# An antibody Fv against a HicA family toxin

The most distinctive residue of this site was a tyrosine on a target strand, whose ring was met by side chains from both antibody chains. The target was a HicA family toxin from a type II toxin-antitoxin system of Bacillota, and the binder was an antibody Fv. All structures and effects described here came from computational prediction, and none was confirmed by experiment.

Target sequence: MRSYTIQKVIEILEKKGFSIEEPENNGVLHCIAPSYKEIKIKTDGVTHYFKVLTKYTTHFEKALEWAGVENLEDVA

Starting design: VH: EVQLEESGPELVKPGASVKISCKASGYTYTYPRYNWLRQKPGQGLEWIGWVNRYNHNLNEKFKDKATLTADTSSSIVYMHLSSLTSDDNAVYFCTRLGPKELKIYWGEGTLLTVSS VL: DILMTQTPLSLPVSLGDQASISCRSSQSLLDSNGDNLLEWYLQKPGQSPTLLIYKASNRASGVPDRFSGSGSGTDFTLKISRVEAEDLGVYYCFQNYGSNQTFGAGTKLEVK

Modelled complex:
């Protein structure tokens, strides 16, 4: 299981074309692909909680898979 | 509210290059993706590409025409257009997704005129 | 490149009429998640375009419910159930499925 810093998560998402927004200024990031697929992220600095539609995970690669993001090898 | 300010109109000779800028004001802790588009006189819209601080994706038609870059320290993106001809006469728009509501914000456009 | 064919190119209507605009893509816009990566935009006279519909059928924020998008794969339709004066302008379909994103040629909605 791979552990990622939030900074690395943001970097990977941006490299894949996501816009990263914090619309409520409450620590919840709204990450939106060019296709309008969305990953929401909340973090406590140690654990990152990813939401895609109605599903939750702490595994970044699973969130990418649920959002239909190709090329999972780039997360290494 | 996000606002996009594009650089002003450009009048250039064939073969020249220009660099068009798009500066966003508003939200300070976002990592937006910008699009560049153009609209030739009396014609429809044409997508050129997107750019953010890490990466870009360029329409293959524009691979030898346009270069998209972003300023990593501020909310400014650039489009460099080279080897200009009258076929490049158009208004060039930048856009980005707003922080709420899936609203797309558009610049006012940059008129580019290539004259002999 | 994915070609986007809009019909009609010009659509004269009386205010209050229903309008229907077709967009056909040269290949399927349906992705592996079941989303159709098709958008509709309106450009009013003298203005920048605005997003109406994303993922073929989802209205963007602030768009009235008289606008509806439908279709899947290669065939898509935008309907306006009751045309108002503020709906006049040029409508574009747009695909972001391919690496090269493309617009249709546009449909001008105008009063006859």
């Amino acid at each position: 299981m791979r552990s990622y810093t939030i900074q690395k998560v943001i970097e990977i998402l941006e490299k894949k074309g996501f816009s990263i927004e914090e619309p409520e200024n409450n620590g919840v990031l709204h990450c939106i692909a060019p296709s309008y697929k969305e990953i929401k992220i909340k973090t406590d600095g140690v654990t990152h909680y990813f939401k895609v539609l109605t599903k939750y995970t702490t595994h970044f690669e699973k969130a990418l898979e649920w959002a239909g993001v190709e090329n999972l090898e780039d997360v290494a | 509210e996000v606002q996009l300010e594009e650089s002003g109109p450009e009048l250039v000779k064939p073969g020249a290059s220009v660099k068009i800028s798009c500066k966003a004001s508003g939200y300070t802790y976002t990592y937006p993706r910008y699009n560049w588009l153009r609209q030739k006189p009396g014609q429809g819209l044409e997508w050129i590409g997107w750019v953010n601080r890490y990466n870009h994706n360029l329409n293959e038609k524009f691979k030898d025409k346009a270069t998209l870059t972003a300023d990593t320290s501020s909310s400014i993106v650039y489009m460099h257009l080279s080897s200009l001809t009258s076929d490049d006469n158009a208004v060039y728009f930048c856009t980005r997704l707003g922080p709420k509501e899936l609203k797309i914000y558009w610049g006012e456009g940059t008129l580019l005129t290539v004259s002999s | 490149d994915i070609l986007m064919t809009q019909t009609p190119l010009s659509l004269p209507v009386s205010l209050g009429d229903q309008a229907s605009i077709s967009c056909r893509s040269s290949q399927s816009l349906l992705d592996s998640n079941g989303d159709n990566l098709l958008e509709w935009y309106l450009q009013k006279p003298g203005q920048s375009p605005t997003l109406l519909i994303y993922k073929a059928s989802n209205r963007a924020s602030g768009v009235p419910d008289r606008f509806s998008g439908s279709g899947s794969g290669t065939d898509f339709t935008l309907k306006i159930s009751r045309v108002e004066a503020e709906d006049l302008g040029v409508y574009y379909c747009f695909q972001n499925y391919g690496s090269n994103q493309t617009f249709g040629a546009g449909t001008k909605l105008e009063v006859k």

Binder residues carry the prefix H: (heavy chain) or L: (light chain), and unprefixed residues belong to the target. Numbering runs sequentially along each chain and follows no antibody scheme.

In the starting model, the light chain gathered around that tyrosine, Tyr36, and its neighbor Lys37. The heavy chain covered a helix bearing Glu11, Glu14 and Lys15, the turn at Gly17 and the following strand. Each variant was built on, and compared with, the baseline, meaning the best design up to that point.

## The heavy-chain loops along the helix

H:Y31D, in CDR-H1, was disfavored by the calculation. H:Tyr31 had packed against Ile10, Glu14 and Ile20 and shared a backbone hydrogen bond with Ile20. With aspartate, the binder could not be placed reliably. A short acid probably suited neither the isoleucines nor the negative charge of Glu14. The starting design remained the baseline.

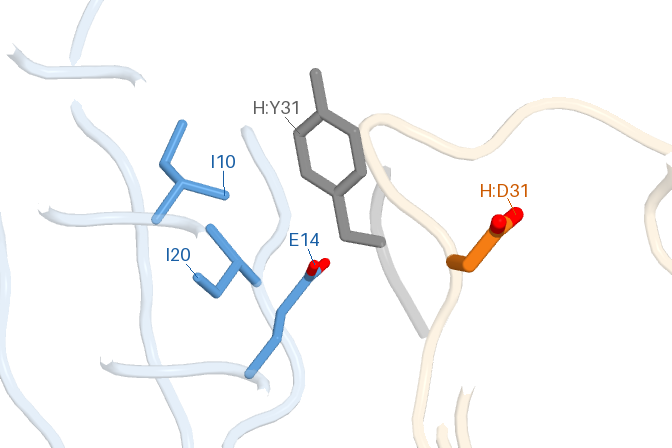
H:Y31D beside target Ile10, Glu14 and Ile20, with the old side chain in gray, the new one in orange and target residues in blue. The close-ups each come from a single predicted structure, whose polar contacts are dashed; the text counts only contacts that most of the models share.

For H:Y54E, in CDR-H2, the predicted effect was about neutral. The tyrosine had lain across Glu11, Glu14 and Lys15, whereas glutamate found no lasting partner. H:Asn55 lost its hydrogen bond to the Lys15 backbone and H:Leu102 left Ile32, but H:Thr30 gained a hydrogen bond to the Ile20 backbone and H:Arg33 reached Ser19. These shifts may have offset one another, and the substitution was not kept.

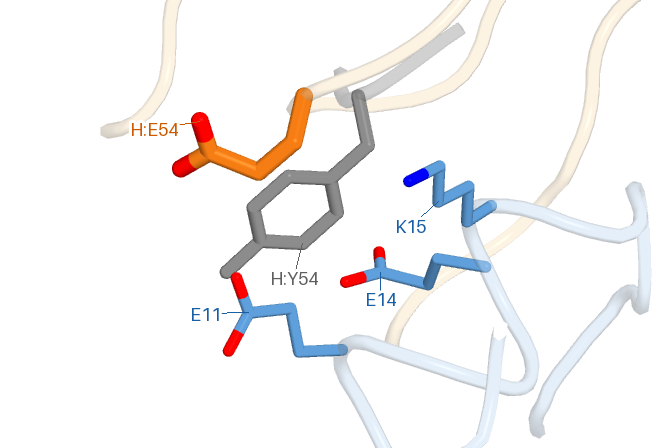
H:Y54E with target Glu11, Glu14 and Lys15.

## The Gly17 turn and the Lys37 salt bridges

H:R33N/L:D35V left the prediction essentially unchanged. H:Arg33, in CDR-H1, had hydrogen-bonded to the backbones of Gly17 and Ile32 and packed on Gly17 and Pro34; asparagine simply rested on Gly17 and Ser19. In CDR-L1, valine gave up the salt bridge from L:Asp35 to Lys37. New packing, of H:Trp50 on Lys16, L:Leu37 on Lys37 and L:Asn96 on Ser35, perhaps compensated. The baseline stayed as it was.

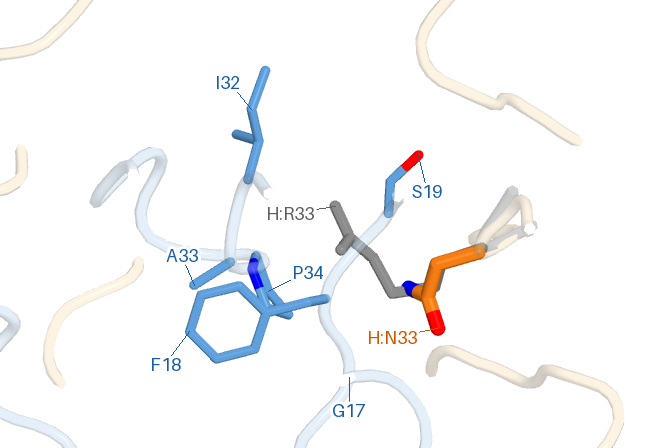
H:R33N near target Gly17 to Ser19 and Ile32 to Pro34.

H:R33M/L:D31Q was expected to be a weaker binder and was discarded. Methionine could not supply the arginine's hydrogen bonds, and glutamine removed the charge with which L:Asp31, also in CDR-L1, had paired with Lys37. No dependable binding arrangement emerged, and the cost could not be divided between the substitutions.

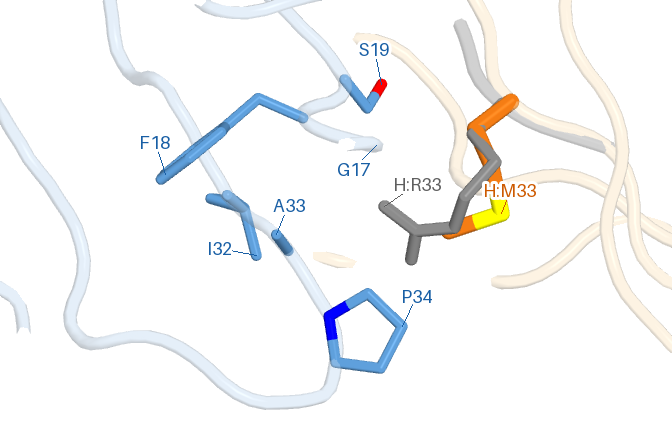
H:R33M near target Gly17 to Ser19 and Ile32 to Pro34.

The predicted effect of H:P32V was negative, so the proline stayed. H:Pro32 had only grazed Ser19 and Glu21, yet the valine variant had no trustworthy placement on the target. So little contact did not explain the result; the proline may have held CDR-H1 in shape.

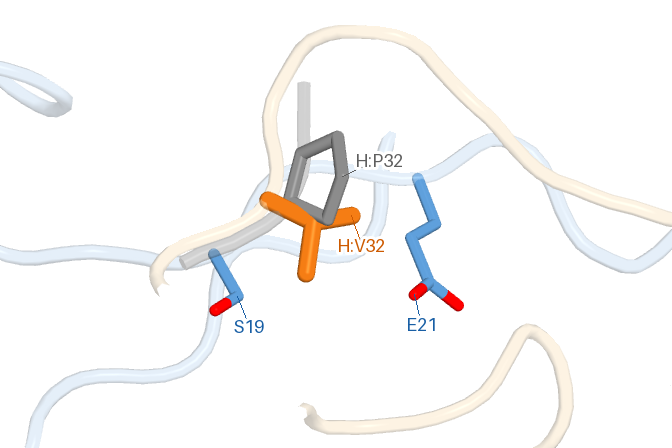
H:P32V with target Ser19 and Glu21.

L:D31M was disfavored by the calculation and dropped. An uncharged methionine could not maintain the salt bridge to Lys37, and the modelled complex became uncertain. Together with the earlier glutamine variant, this suggested that the position needed its negative charge.

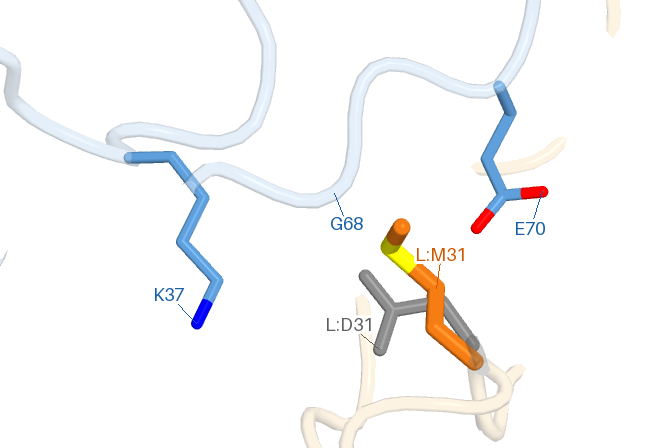
L:D31M with target Lys37, Gly68 and Glu70.

## CDR-H1 and CDR-H2 from Asn25 to the helix

H:Y29R was expected to be a stronger binder and became the baseline. The tyrosine, in CDR-H1, had made no consistent target contact. Arginine formed a hydrogen bond to Asn25 in a target loop, while H:Arg33 added packing on Ser19. A long hydrogen-bond donor plausibly suited this polar edge, which also carried the acidic Glu22.

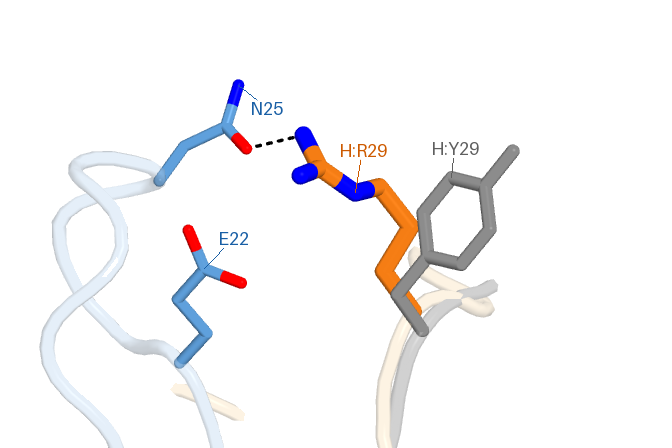
H:Y29R with target Glu22 and Asn25.

The calculation disfavored H:R33P, and the baseline kept its arginine. That side chain had bonded to the Gly17 and Ile32 backbones and packed on Gly17, Ser19 and Pro34. With proline, the model could not settle on a complex. Lost hydrogen bonds were an incomplete explanation, since the asparagine variant had also lacked them.

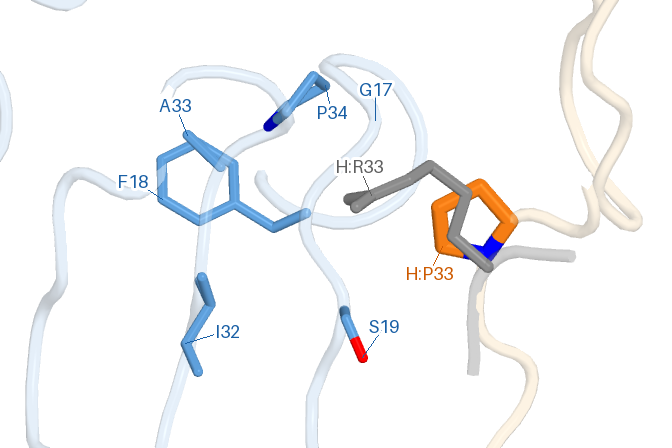
H:R33P near target Gly17 to Ser19 and Ile32 to Pro34.

H:Y54P had a negative predicted effect and was set aside. Of the three helix residues under the tyrosine, proline retained only Glu14. H:Asn52 gained packing on Glu14, and H:Leu102 lost Ile32. Because glutamate had shed even more contact here without penalty, the likelier problem was the constraint that proline placed on the CDR-H2 backbone.

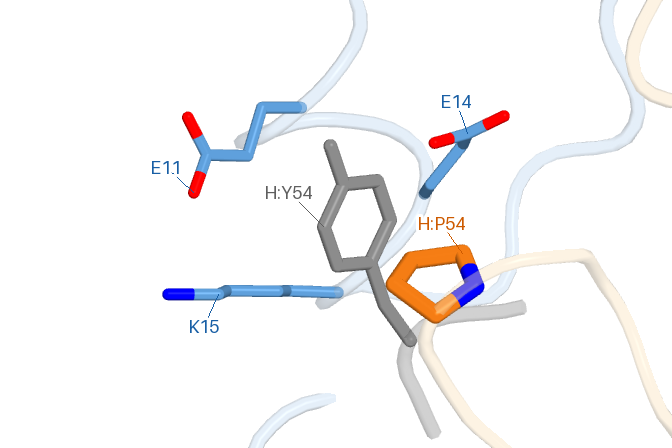
H:Y54P with target Glu11, Glu14 and Lys15.

## The light chain around Tyr36

L:N33Q, in CDR-L1, was favored by the calculation and joined H:Y29R in the baseline. By this stage the asparagine only brushed Lys37 and the stretch from Trp66 to Gly68. Glutamine, one methylene longer, packed on Lys37 and Gly68, and the framework residue L:Leu51 came against Tyr36. The extra reach seemed to close a gap while keeping a polar amide.

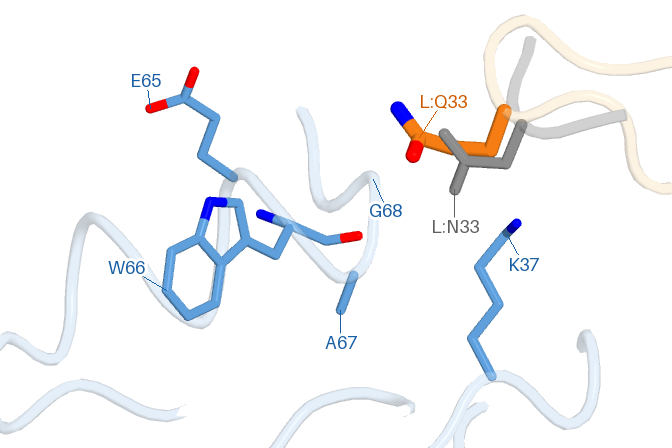
L:N33Q with target Lys37 and Glu65 to Gly68.

With L:N96D, in CDR-L3, the design was expected to bind more weakly, and the asparagine was retained. L:Asn96 had hydrogen-bonded to the Pro34 backbone, whereas aspartate hardly met Pro34 or Ser35. L:Gln33 also lost its packing on Lys37 and Gly68. A proline backbone offers only a carbonyl acceptor, so replacing an amide donor with a carboxylate probably explained the loss.

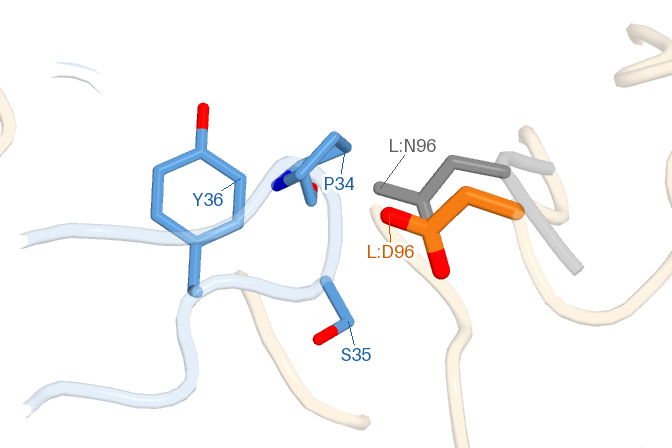
L:N96D with target Pro34, Ser35 and Tyr36.

## The heavy-chain face from the helix to Tyr36

For H:R33P/H:Y54L the predicted effect was positive, and both substitutions entered the baseline. Proline gave up the arginine's hydrogen bonds and its contact with Pro34, lying instead on Gly17, Phe18 and Ser19. Leucine covered Glu11, Glu14 and Lys15 as tyrosine had, presumably against their aliphatic stems. H:Trp50 gained packing on Lys16 and L:Asp35 on Lys37, while H:Tyr31 lost its contacts with Ile10, Glu14 and Ile20.

Proline alone had been disfavored on an earlier baseline, so its effect apparently depended on context, perhaps H:Leu54 or L:Gln33. Leucine was never tested alone, and neither substitution could take sole credit.

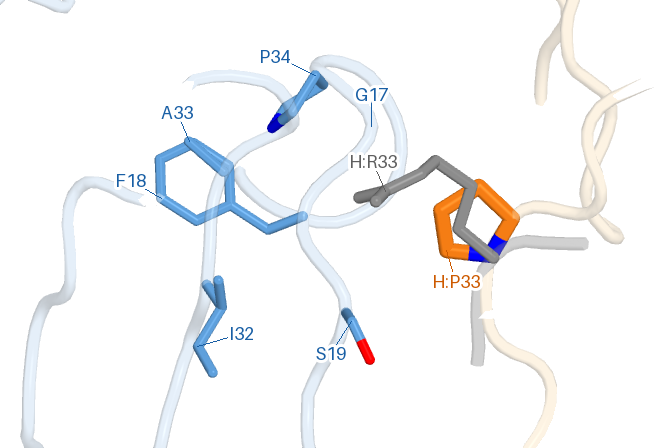
H:R33P, from the paired variant, near target Gly17 to Ser19 and Ile32 to Pro34.

H:Y31R was disfavored by the calculation and not carried forward. The tyrosine now had no steady target contact, and arginine merely skimmed Glu14. H:Leu102 regained Ile32, but H:Pro33 lost Phe18. Since both an acid and a base had fared worse here, the aromatic ring may have helped to organize the loop.

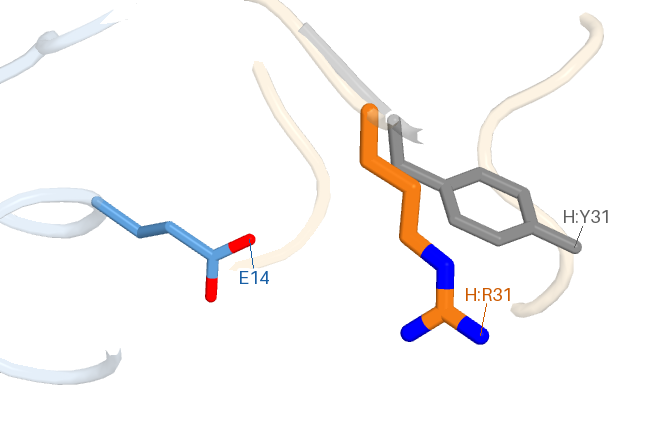
H:Y31R with target Glu14.

H:L102I, in CDR-H3, was expected to be a stronger binder and was adopted into the baseline. Leucine and isoleucine both packed on Tyr36, so the contacts did not explain the gain. Branching nearer the backbone may have fitted the ring better or steadied the loop.

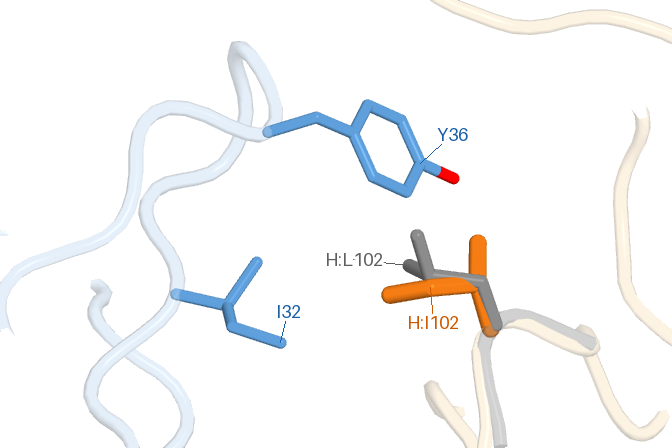
H:L102I with target Ile32 and Tyr36.

The predicted effect of H:P33W/H:L54Y was strongly negative, and the pair was rejected. Tryptophan kept the proline's contacts with Phe18 and Ser19 and added Ala33 and Pro34, but left Gly17. Tyrosine covered the same helix residues as leucine. H:Tyr31 regained Glu14, while H:Trp50 lost Lys16 and H:Asn55 lost its packing on Lys15. The bulky indole may have pushed CDR-H2 away from the helix end, although this variant did not isolate it.

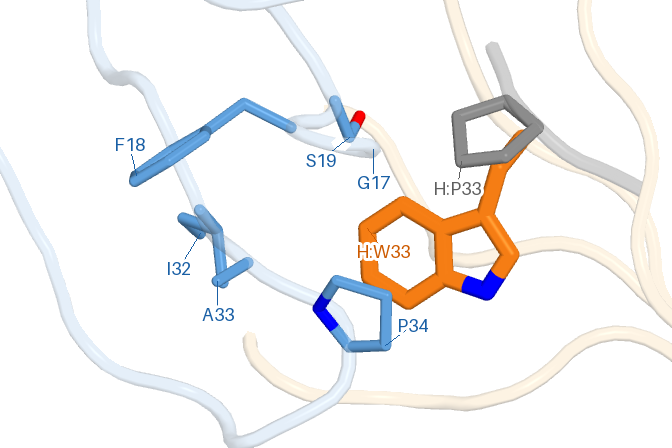
H:P33W near target Gly17 to Ser19 and Ile32 to Pro34.

## The assembled interface

The best design overall carried H:Y29R/H:R33P/H:Y54L/H:L102I/L:N33Q. The calculation favored it over the start by a large margin, though its modelled interface was only moderately certain.

Final design: VH: EVQLEESGPELVKPGASVKISCKASGYTRTYPPYNWLRQKPGQGLEWIGWVNRLNHNLNEKFKDKATLTADTSSSIVYMHLSSLTSDDNAVYFCTRLGPKEIKIYWGEGTLLTVSS VL: DILMTQTPLSLPVSLGDQASISCRSSQSLLDSQGDNLLEWYLQKPGQSPTLLIYKASNRASGVPDRFSGSGSGTDFTLKISRVEAEDLGVYYCFQNYGSNQTFGAGTKLEVK

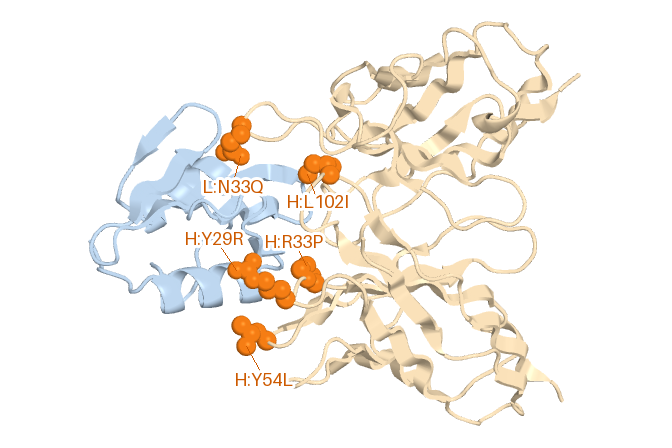
The final complex, with the target in pale blue, the binder in pale orange and side chains that differ from the start as orange spheres.

## What the target wants from a binder

Around Tyr36, the predictions favored close packing by H:Ile102, together with L:Glu39, L:Leu51, L:Tyr54 and L:Lys55. Lys37 was paired with two acids, and the evidence for keeping the charge was clearer at L:Asp31 than at L:Asp35. Nearby, the calculation preferred a hydrogen-bond donor at L:Asn96 for the Pro34 backbone and the longer amide of L:Gln33 toward Gly68.

On the heavy-chain side, it favored compact H:Pro33 on the Gly17 turn in combination with aliphatic H:Leu54 on the helix. H:Trp50 covered Lys16 and Gly17, while H:Asn52 and H:Asn55 bonded to the helix backbone. Glu21 took a hydrogen bond from H:Thr30 and a salt bridge from H:Arg96, though neither position was varied. Arginine was preferred to tyrosine at H:29, even though its bond to Asn25 did not persist in the final model.

The predictions argued against a charge at H:31, valine in place of H:Pro32, proline at H:54, an uncharged residue at L:31 and an acid at L:96. Most strongly, they disfavored the bulky pairing of tryptophan at H:33 with tyrosine at H:54.